Q: The target is a nuclear transport factor 2 family protein from Actinomycetota.

Target sequence: MSDELAIRNVVARLAMLSDGGDLEEYVDLFTDDARWDMPGGELQGRDNLLAGAIERRAAGTVGPGSNTRHVIATQTVEVDGDEAVSDAYWQFWVNTATEPSIALFGTYRDRLVRTGGGWKLAHRTIAFG

Starting minibinder sequence: MTRAELQEKFEAALEAADDKDPELRAIAKKFLETAFGNSPDLFEKFLKALEEKGIKALSNLLF

Predicted complex (target, then binder):
Amino acid sequence: MSDELAIRNVVARLAMLSDGGDLEEYVDLFTDDARWDMPGGELQGRDNLLAGAIERRAAGTVGPGSNTRHVIATQTVEVDGDEAVSDAYWQFWVNTATEPSIALFGTYRDRLVRTGGGWKLAHRTIAFG
Amino acid sequence: MTRAELQEKFEAALEAADDKDPELRAIAKKFLETAFGNSPDLFEKFLKALEEKGIKALSNLLF
């Protein structure tokens, strides 16, 4: 598998695992000190990223039964040795079992690093709109 | 609760929020405009989170 394909899979799996997968597999896609920057907040480290995903599942706004989904859309990947940047559009869909519609649209700028366990997310910058 | 009552409570909670971050407030308004008509149960969950945890909770609850 090419580096670009592997990176696209990481970005896709992050969305799929968050929406309906195993959160231990989800958190394994981050580096130990991964950072998430988003409007109004930041998360640093695997423990905090996992806690955020657990909170979303508990609130019922993301995950099985929520009828929501994050869709990764238009994407570019640039690889430079053992580092890479993925830019992607994401869509947050609601009502997915009945009359699905886009509630929010945004962007991910992801920095990834090659590790012994594969490509992993080191830094995600999230913007809306 | 009716849709009008939910919308009124959401707008009141947003106005009362301590954090006046214009980007977060714009995101919250966009969500109200689109999710209100399409997913009342989800809207109620976001309203509860806004009332209990403030406007920053909306950002975390979407990821």

A: Every structure and outcome here reflects how a prediction model sees the interface; none is a laboratory measurement.

Q: What does L62I, in the binder's helix 4, do in the first trial?

A: Predicted binding is about the same, so the starting design remains the incumbent. Like leucine, isoleucine lies against the target's Phe92, Leu104 and Phe128, and its backbone hydrogen-bonds to His70. This hydrophobic patch seems to accept either branching pattern.

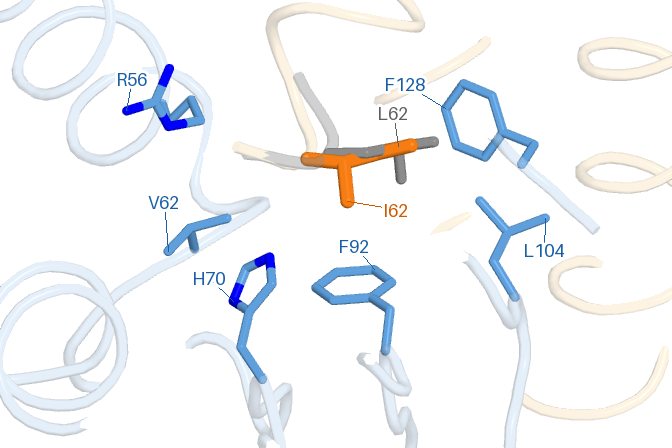
The L62I swap, with the old side chain gray, the new one orange and target residues, including His70, Phe92, Leu104 and Phe128, blue. Dashes in these pictures mark polar contacts in a single prediction; the text counts only contacts that most of the models share.

Q: What about E23G+S39W+K45L+K56E?

A: It is a poorer predicted binder and is dropped. In the incumbent, Glu23, Ser39, Lys45 and Lys56 touch the target's Pro39, Val94, Gly60 and Gly40, respectively. The variant cannot be placed reliably. Tryptophan might crowd the binder's loop, or glycine loosen helix 2, but neither swap is tested alone.

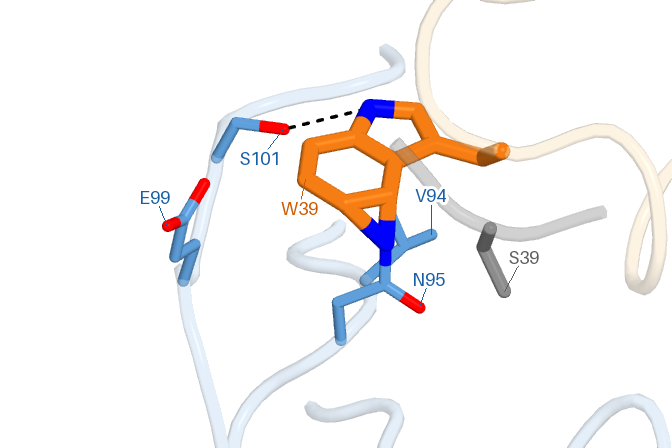
S39W beside the target's Val94, Asn95 and Ser101.

Q: How does K30R+K45R fare?

A: It comes out level with the incumbent, which stays. In binder helix 2, Arg30 grazes the target's Gly129, where lysine had no lasting contact. In helix 3, Arg45 still meets target Gly60 and adds a hydrogen bond to its backbone, while binder Leu61 loses its backbone bond to target Thr61. Both swaps keep a long, positive side chain, which may be why little changes.

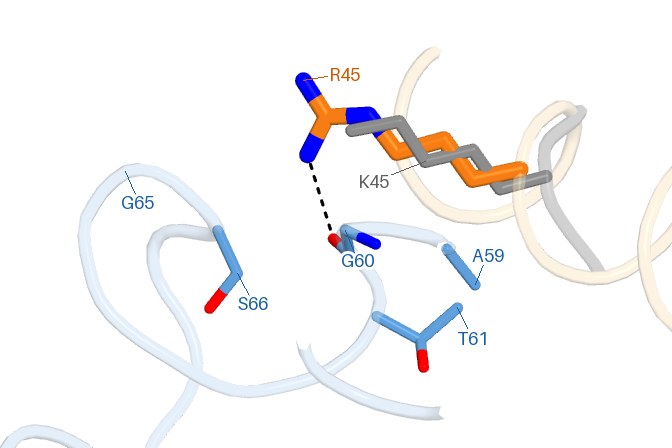
K45R near the target's Ala59, Gly60 and Thr61.

Q: And N38D, in the loop after binder helix 2?

A: Predicted binding is essentially unchanged, and the swap is not kept. Aspartate, similar in shape to asparagine, preserves the backbone hydrogen bond to target Asn95 and the bond to Ser101. Elsewhere, binder Asn60 gains a bond to the backbone of target Gly52, while binder Leu24, Lys56 and Leu61 lose contacts.

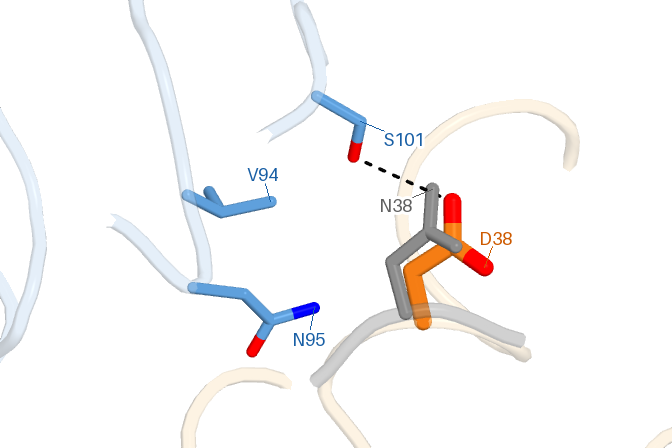
N38D with the target's Val94, Asn95 and Ser101.

Q: What happens with F46Y+L47A in helix 3?

A: This is a better predicted binder and becomes the incumbent. Binder Tyr46 rests on target Thr61 as phenylalanine did, and position 47 has no steady target contact before or after. Binder Lys45 and Ser59 gain hydrogen bonds to the backbones of target Gly60 and Gly41, though loop contacts with target Ser101 and Val94 go. The added hydroxyl and smaller neighbor may let the helix settle differently, but their effects cannot be separated.

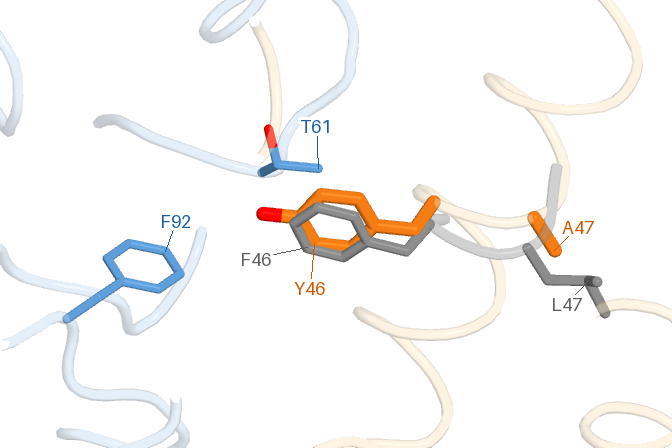
F46Y+L47A with the target's Thr61 and Phe92.

Q: How does L24F+Y46P+N60Q+F63W compare with that?

A: It is a far poorer predicted binder and is discarded. The incumbent's Leu24 touches target Gly40, its Asn60 hydrogen-bonds to target Gly52, Glu55 and Arg56, and its terminal Phe63 sits in a target pocket of Met38, Pro39, Trp90, Ile126 and Phe128. No dependable arrangement emerges for the variant. Proline could disrupt helix 3, and tryptophan could overfill the pocket.

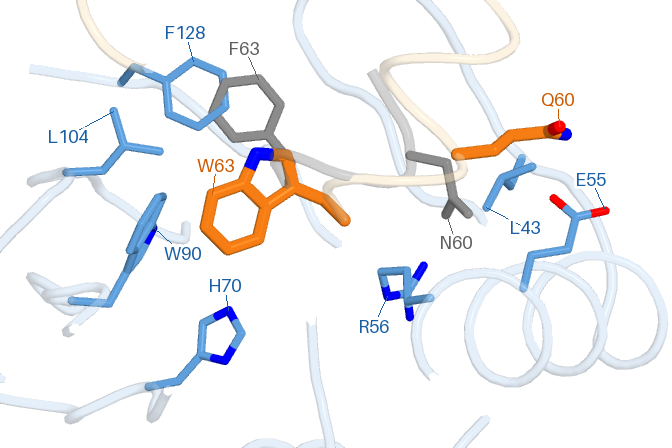
F63W+N60Q among the target's Glu55, Arg56, Trp90 and Phe128.

Q: What comes of F31I+L42N+Y46S+F63Y?

A: Predicted binding falls sharply, so the incumbent stands. Binder Phe31 had covered target Ala103 and Leu104, and binder Leu42 had met target Thr61, Thr68 and Val94. The new contacts are uncertain. Small polar residues at 42 and 46 plausibly weaken helix 3's packing, while Tyr63 would bring a hydroxyl to a largely nonpolar pocket.

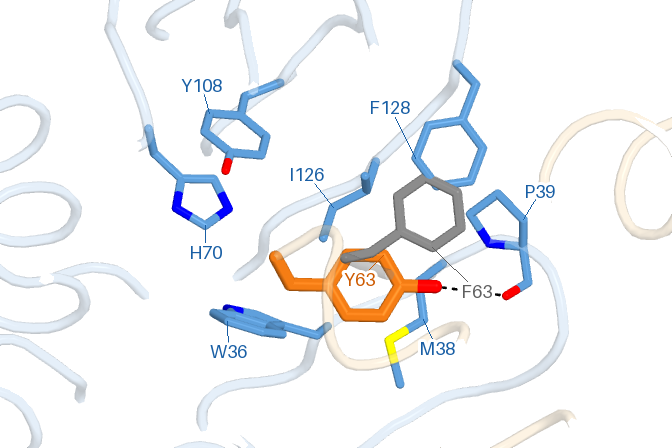
F63Y among the target's Trp36, Met38, Ile126 and Phe128.

Q: And S39D+F63L?

A: This too is a far poorer predicted binder and is set aside. The incumbent's Ser39 hydrogen-bonds to target Asn95 and its Phe63 occupies the pocket, but the variant has no trustworthy placement. Leucine stays hydrophobic yet lacks the ring's broad face, which may matter; so may the new charge on the loop.

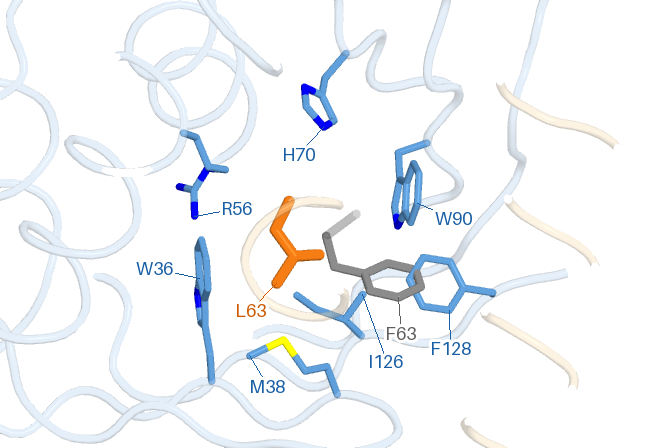
F63L with the target's Met38, Trp90, Ile126 and Phe128.

Q: What does E11I+A28V+F31A+E33K do, in helices 1 and 2?

A: It gives a better predicted binder, and all four swaps carry forward. Binder Ala31 touches target Phe128, whereas Phe31 lay on Ala103 and Leu104. The other swapped positions make no steady target contact. Binder Ser39 trades its bond to target Asn95 for contact with Val94. Removing a bulky ring while adding hydrophobic residues elsewhere may repack the helices, though no single swap can take the credit.

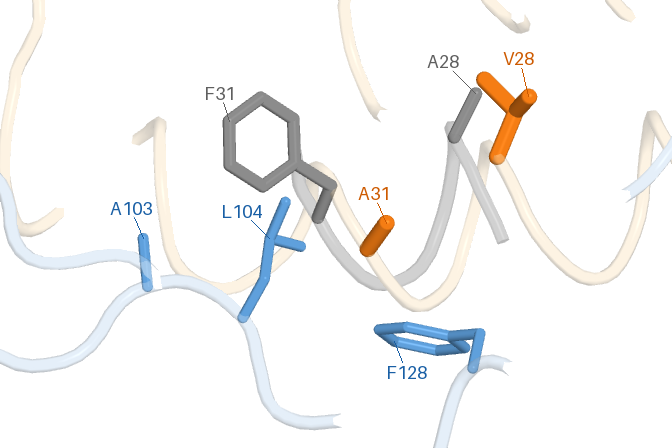
F31A+A28V with the target's Ala103, Leu104 and Phe128.

Q: How about A31F+Y46L+A49K+L62M?

A: The result is a much poorer predicted binder, so nothing is kept. In the incumbent, Ala31 meets target Phe128, Tyr46 meets target Thr61, Leu62 skims target Trp90 and Leu104, and Ala49 has no steady partner. The variant's position is unresolved. The restored ring at 31 may no longer fit, but the other swaps could equally be responsible.

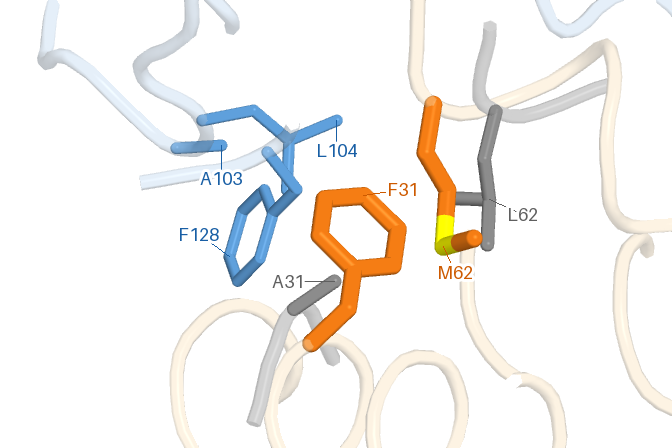
A31F+L62M overlaid on the earlier design's pose, with the target's Ala103, Leu104 and Phe128.

Q: What is the outcome of D21N+L42F+K53L+N60Q?

A: It is a far poorer predicted binder, and the incumbent holds. No reliable complex shows the new contacts, but leucine cannot form binder Lys53's salt bridge with target Glu55. Glutamine may overshoot binder Asn60's hydrogen-bond partners, and a ring at 42 may crowd target Val94. The binder's loop residue Asp21 had no stable contact to lose.

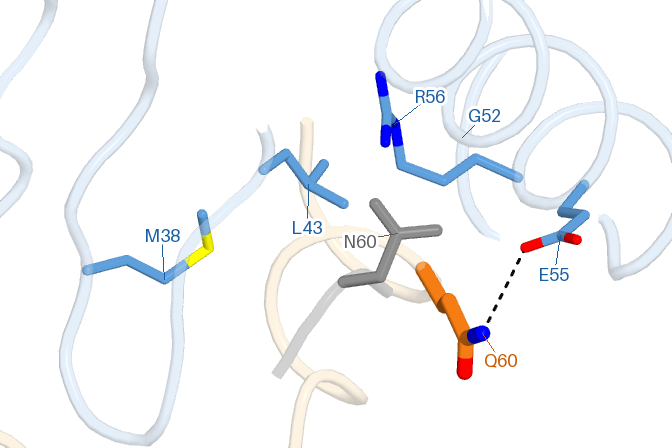
N60Q beside the target's Gly52, Glu55 and Arg56.

Q: And K53R+S59T?

A: That makes a poorer predicted binder and is not adopted. Binder Arg53 keeps the salt bridge to target Glu55. In helix 4, Thr59 leans on target Gly40 but lacks serine's hydrogen bond to the Pro39 backbone, and binder Lys30 and Ala31 lose touch with target Phe128. Threonine's extra methyl may fit awkwardly against this target loop.

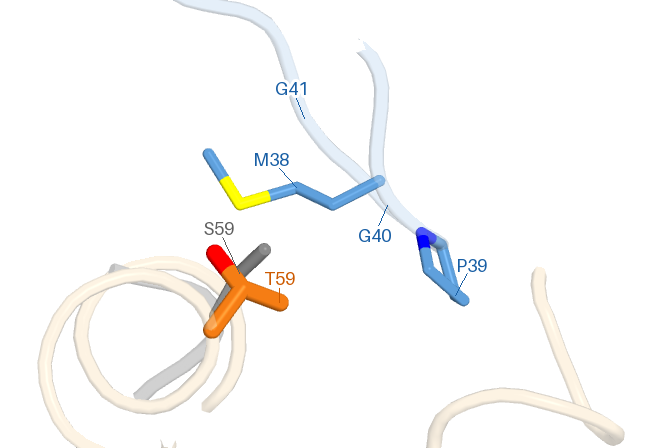
S59T along the target's Met38, Pro39, Gly40 and Gly41.

Q: What does N38Y+F63K bring?

A: Another poorer predicted binder, also dropped. Binder Tyr38 retains the backbone bond to target Asn95. Binder Lys63 lies against target Trp36, Met38, Leu43, Arg56 and Ile126 and makes a backbone bond to His70, but lacks the ring's contacts with Pro39, Trp90 and Phe128. Binder Ser59 also loses its bond to target Pro39. Lysine's carbon chain seems only a partial substitute for a ring.

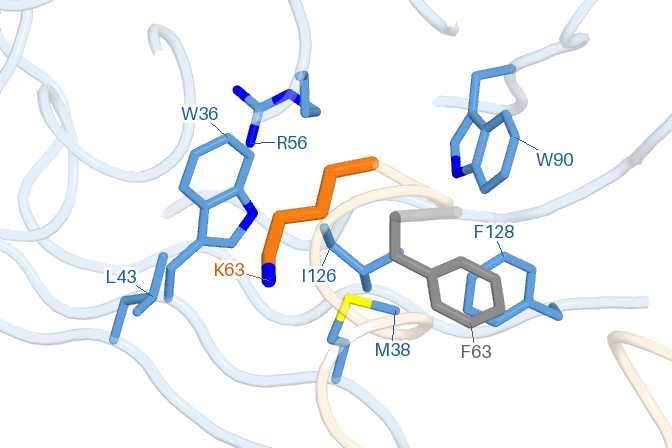
F63K among the target's Trp36, Met38, Arg56 and Ile126.

Q: How does K56Q, in helix 4, do?

A: It roughly ties with the incumbent and is not kept. Either side chain only brushes target Gly40, suggesting that this charge matters little. Binder Asn38 regains its hydrogen bond to target Ser101 without evident benefit.

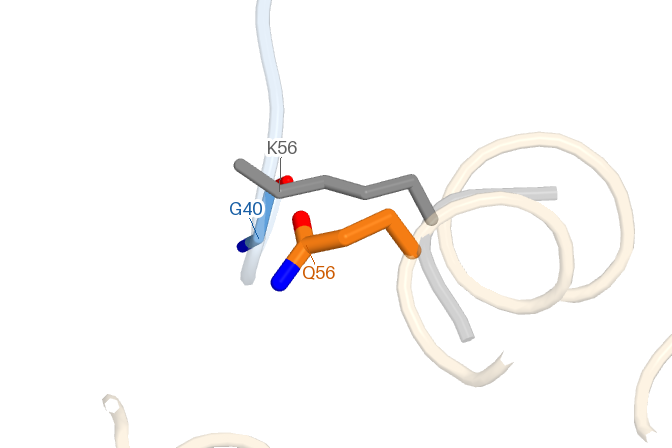
K56Q near the target's Gly40.

Q: What about A17G, in the loop after helix 1?

A: It is a far better predicted binder and takes over as the incumbent. Neither alanine nor glycine here holds a target contact. However, binder Gln7, Phe10 and Ile11 now gather on target Phe128, while binder Leu24, Ile27 and Lys30 lose their contacts with target Gly40, Pro39 and Phe128. Glycine allows backbone angles that alanine disfavors, so it may let helix 1 swing in where helix 2 was.

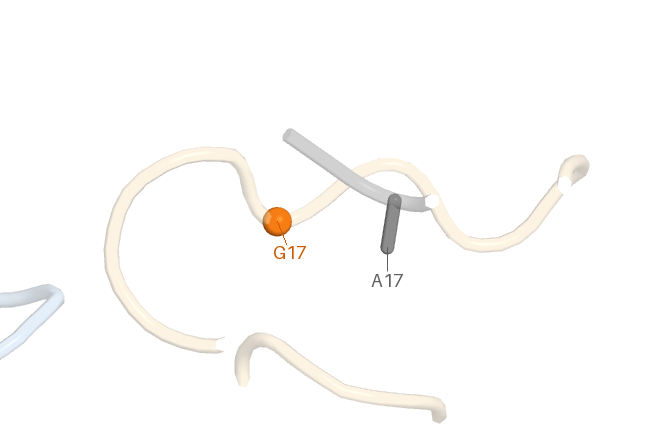
A17G, with the old binder overlaid on the new pose and no target residue near enough to draw.

Q: Where does Y46F+L61Y land?

A: It is a poorer predicted binder, leaving the incumbent in place. Binder Phe46 still touches target Thr61. In helix 4, Leu61 lay along target Glu55, Arg56 and Ala59; tyrosine adds a hydrogen bond to Glu55 but gives up Arg56. Binder Gln7 and Ser59 also lose target Phe128 and Gly40, respectively. Either the larger ring at 61 or the missing hydroxyl at 46 could disturb the fit.

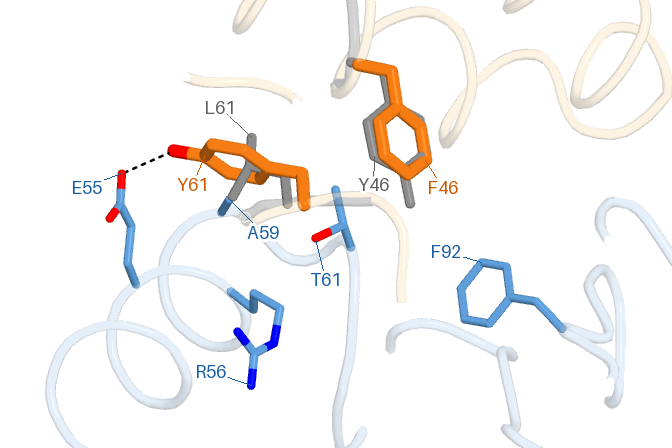
L61Y+Y46F with the target's Glu55, Arg56, Ala59 and Thr61.

Q: And Q7E+I11D+N38D+Y46F?

A: Predicted binding is far poorer, and the swaps are discarded. Binder Glu7 stays on target Phe128 and bonds to its backbone, but Asp11 leaves that ring and merely grazes target Pro39 and Gly40. Binder Asp38 loses the bond to target Ser101, while Phe46 keeps target Thr61. Since N38D was neutral earlier, charge replacing the hydrophobic Ile11 is a likelier cause, though it is not isolated.

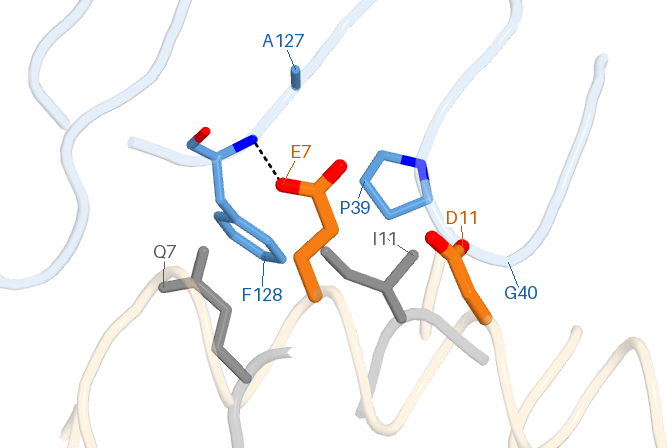
Q7E+I11D, with the old binder overlaid on the new pose, near the target's Pro39, Gly40 and Phe128.

Q: What happens with F36R+N60Q+L62F+F63V?

A: It is a much poorer predicted binder and is not kept. In helix 2, Phe36 covered target Phe92, Val94, Ala103 and Leu104, whereas arginine finds no steady partner. Binder Gln60 touches target Met38 in place of asparagine's hydrogen bonds. The binder shifts, its Phe62 reaching target Phe92, Leu104 and Phe128 and its Val63 keeping target Ile126 and Phe128 but losing Trp90. The new packing apparently cannot offset the lost aromatic and polar contacts.

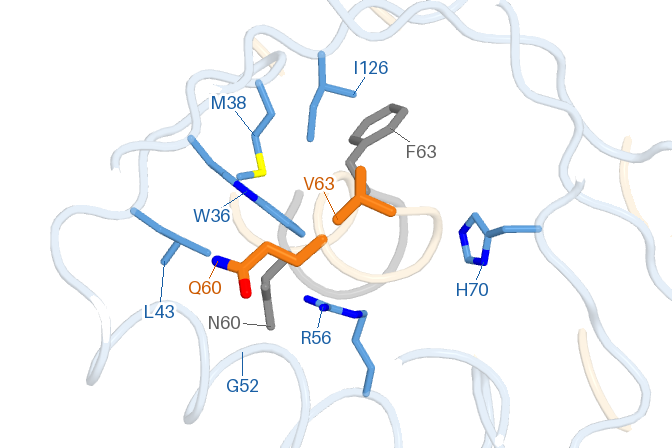
F63V+N60Q with the target's Trp36, Met38, Arg56 and Ile126.

Q: Which design is best overall?

A: The incumbent carrying E11I+A17G+A28V+F31A+E33K+F46Y+L47A, a far better predicted binder than the start, with a confidently modelled interface.

Final sequence: MTRAELQEKFIAALEAGDDKDPELRAIVKKALKTAFGNSPDLFEKYAKALEEKGIKALSNLLF

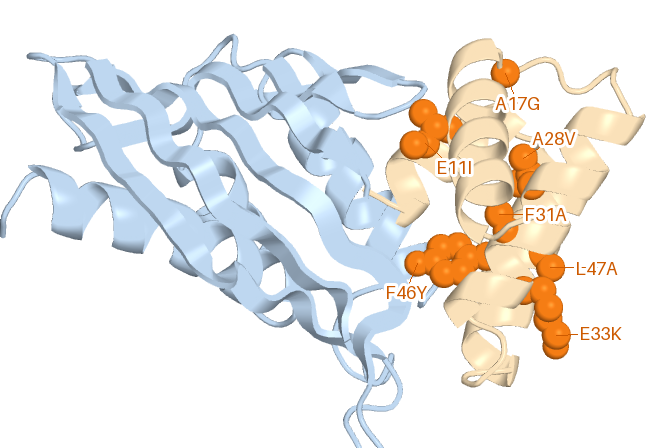
The whole final complex, with the target pale blue, the binder pale orange and side chains that differ from the start as orange spheres.

Q: What does this target want from a binder?

A: The predictions favor hydrophobic cover for its nonpolar surfaces. Binder Phe63 occupies the pocket around target Met38, Trp90 and Ile126, binder Phe36 covers target Phe92, Val94 and Leu104, and binder Phe10 and Ile11 join Gln7 on target Phe128. Binder Leu42 and Tyr46 meet target Thr61, and Leu61 lies along the target helix bearing Glu55. Glycine at binder position 17 appears to help bring helix 1 into contact.

Around these, the predictions favor short polar side chains: binder Asn60 for target Gly52, Glu55 and Arg56, binder Ser59 for the backbone of target Pro39 and Gly40, and binder Asn38 and Ser39 for target Asn95.

They disfavor replacing the binder's Phe63 or Tyr46, lengthening its Asn60, and putting charge at 11 or 36 once those positions face the target. Each of those cautions rests on combined swaps, so each is an inference.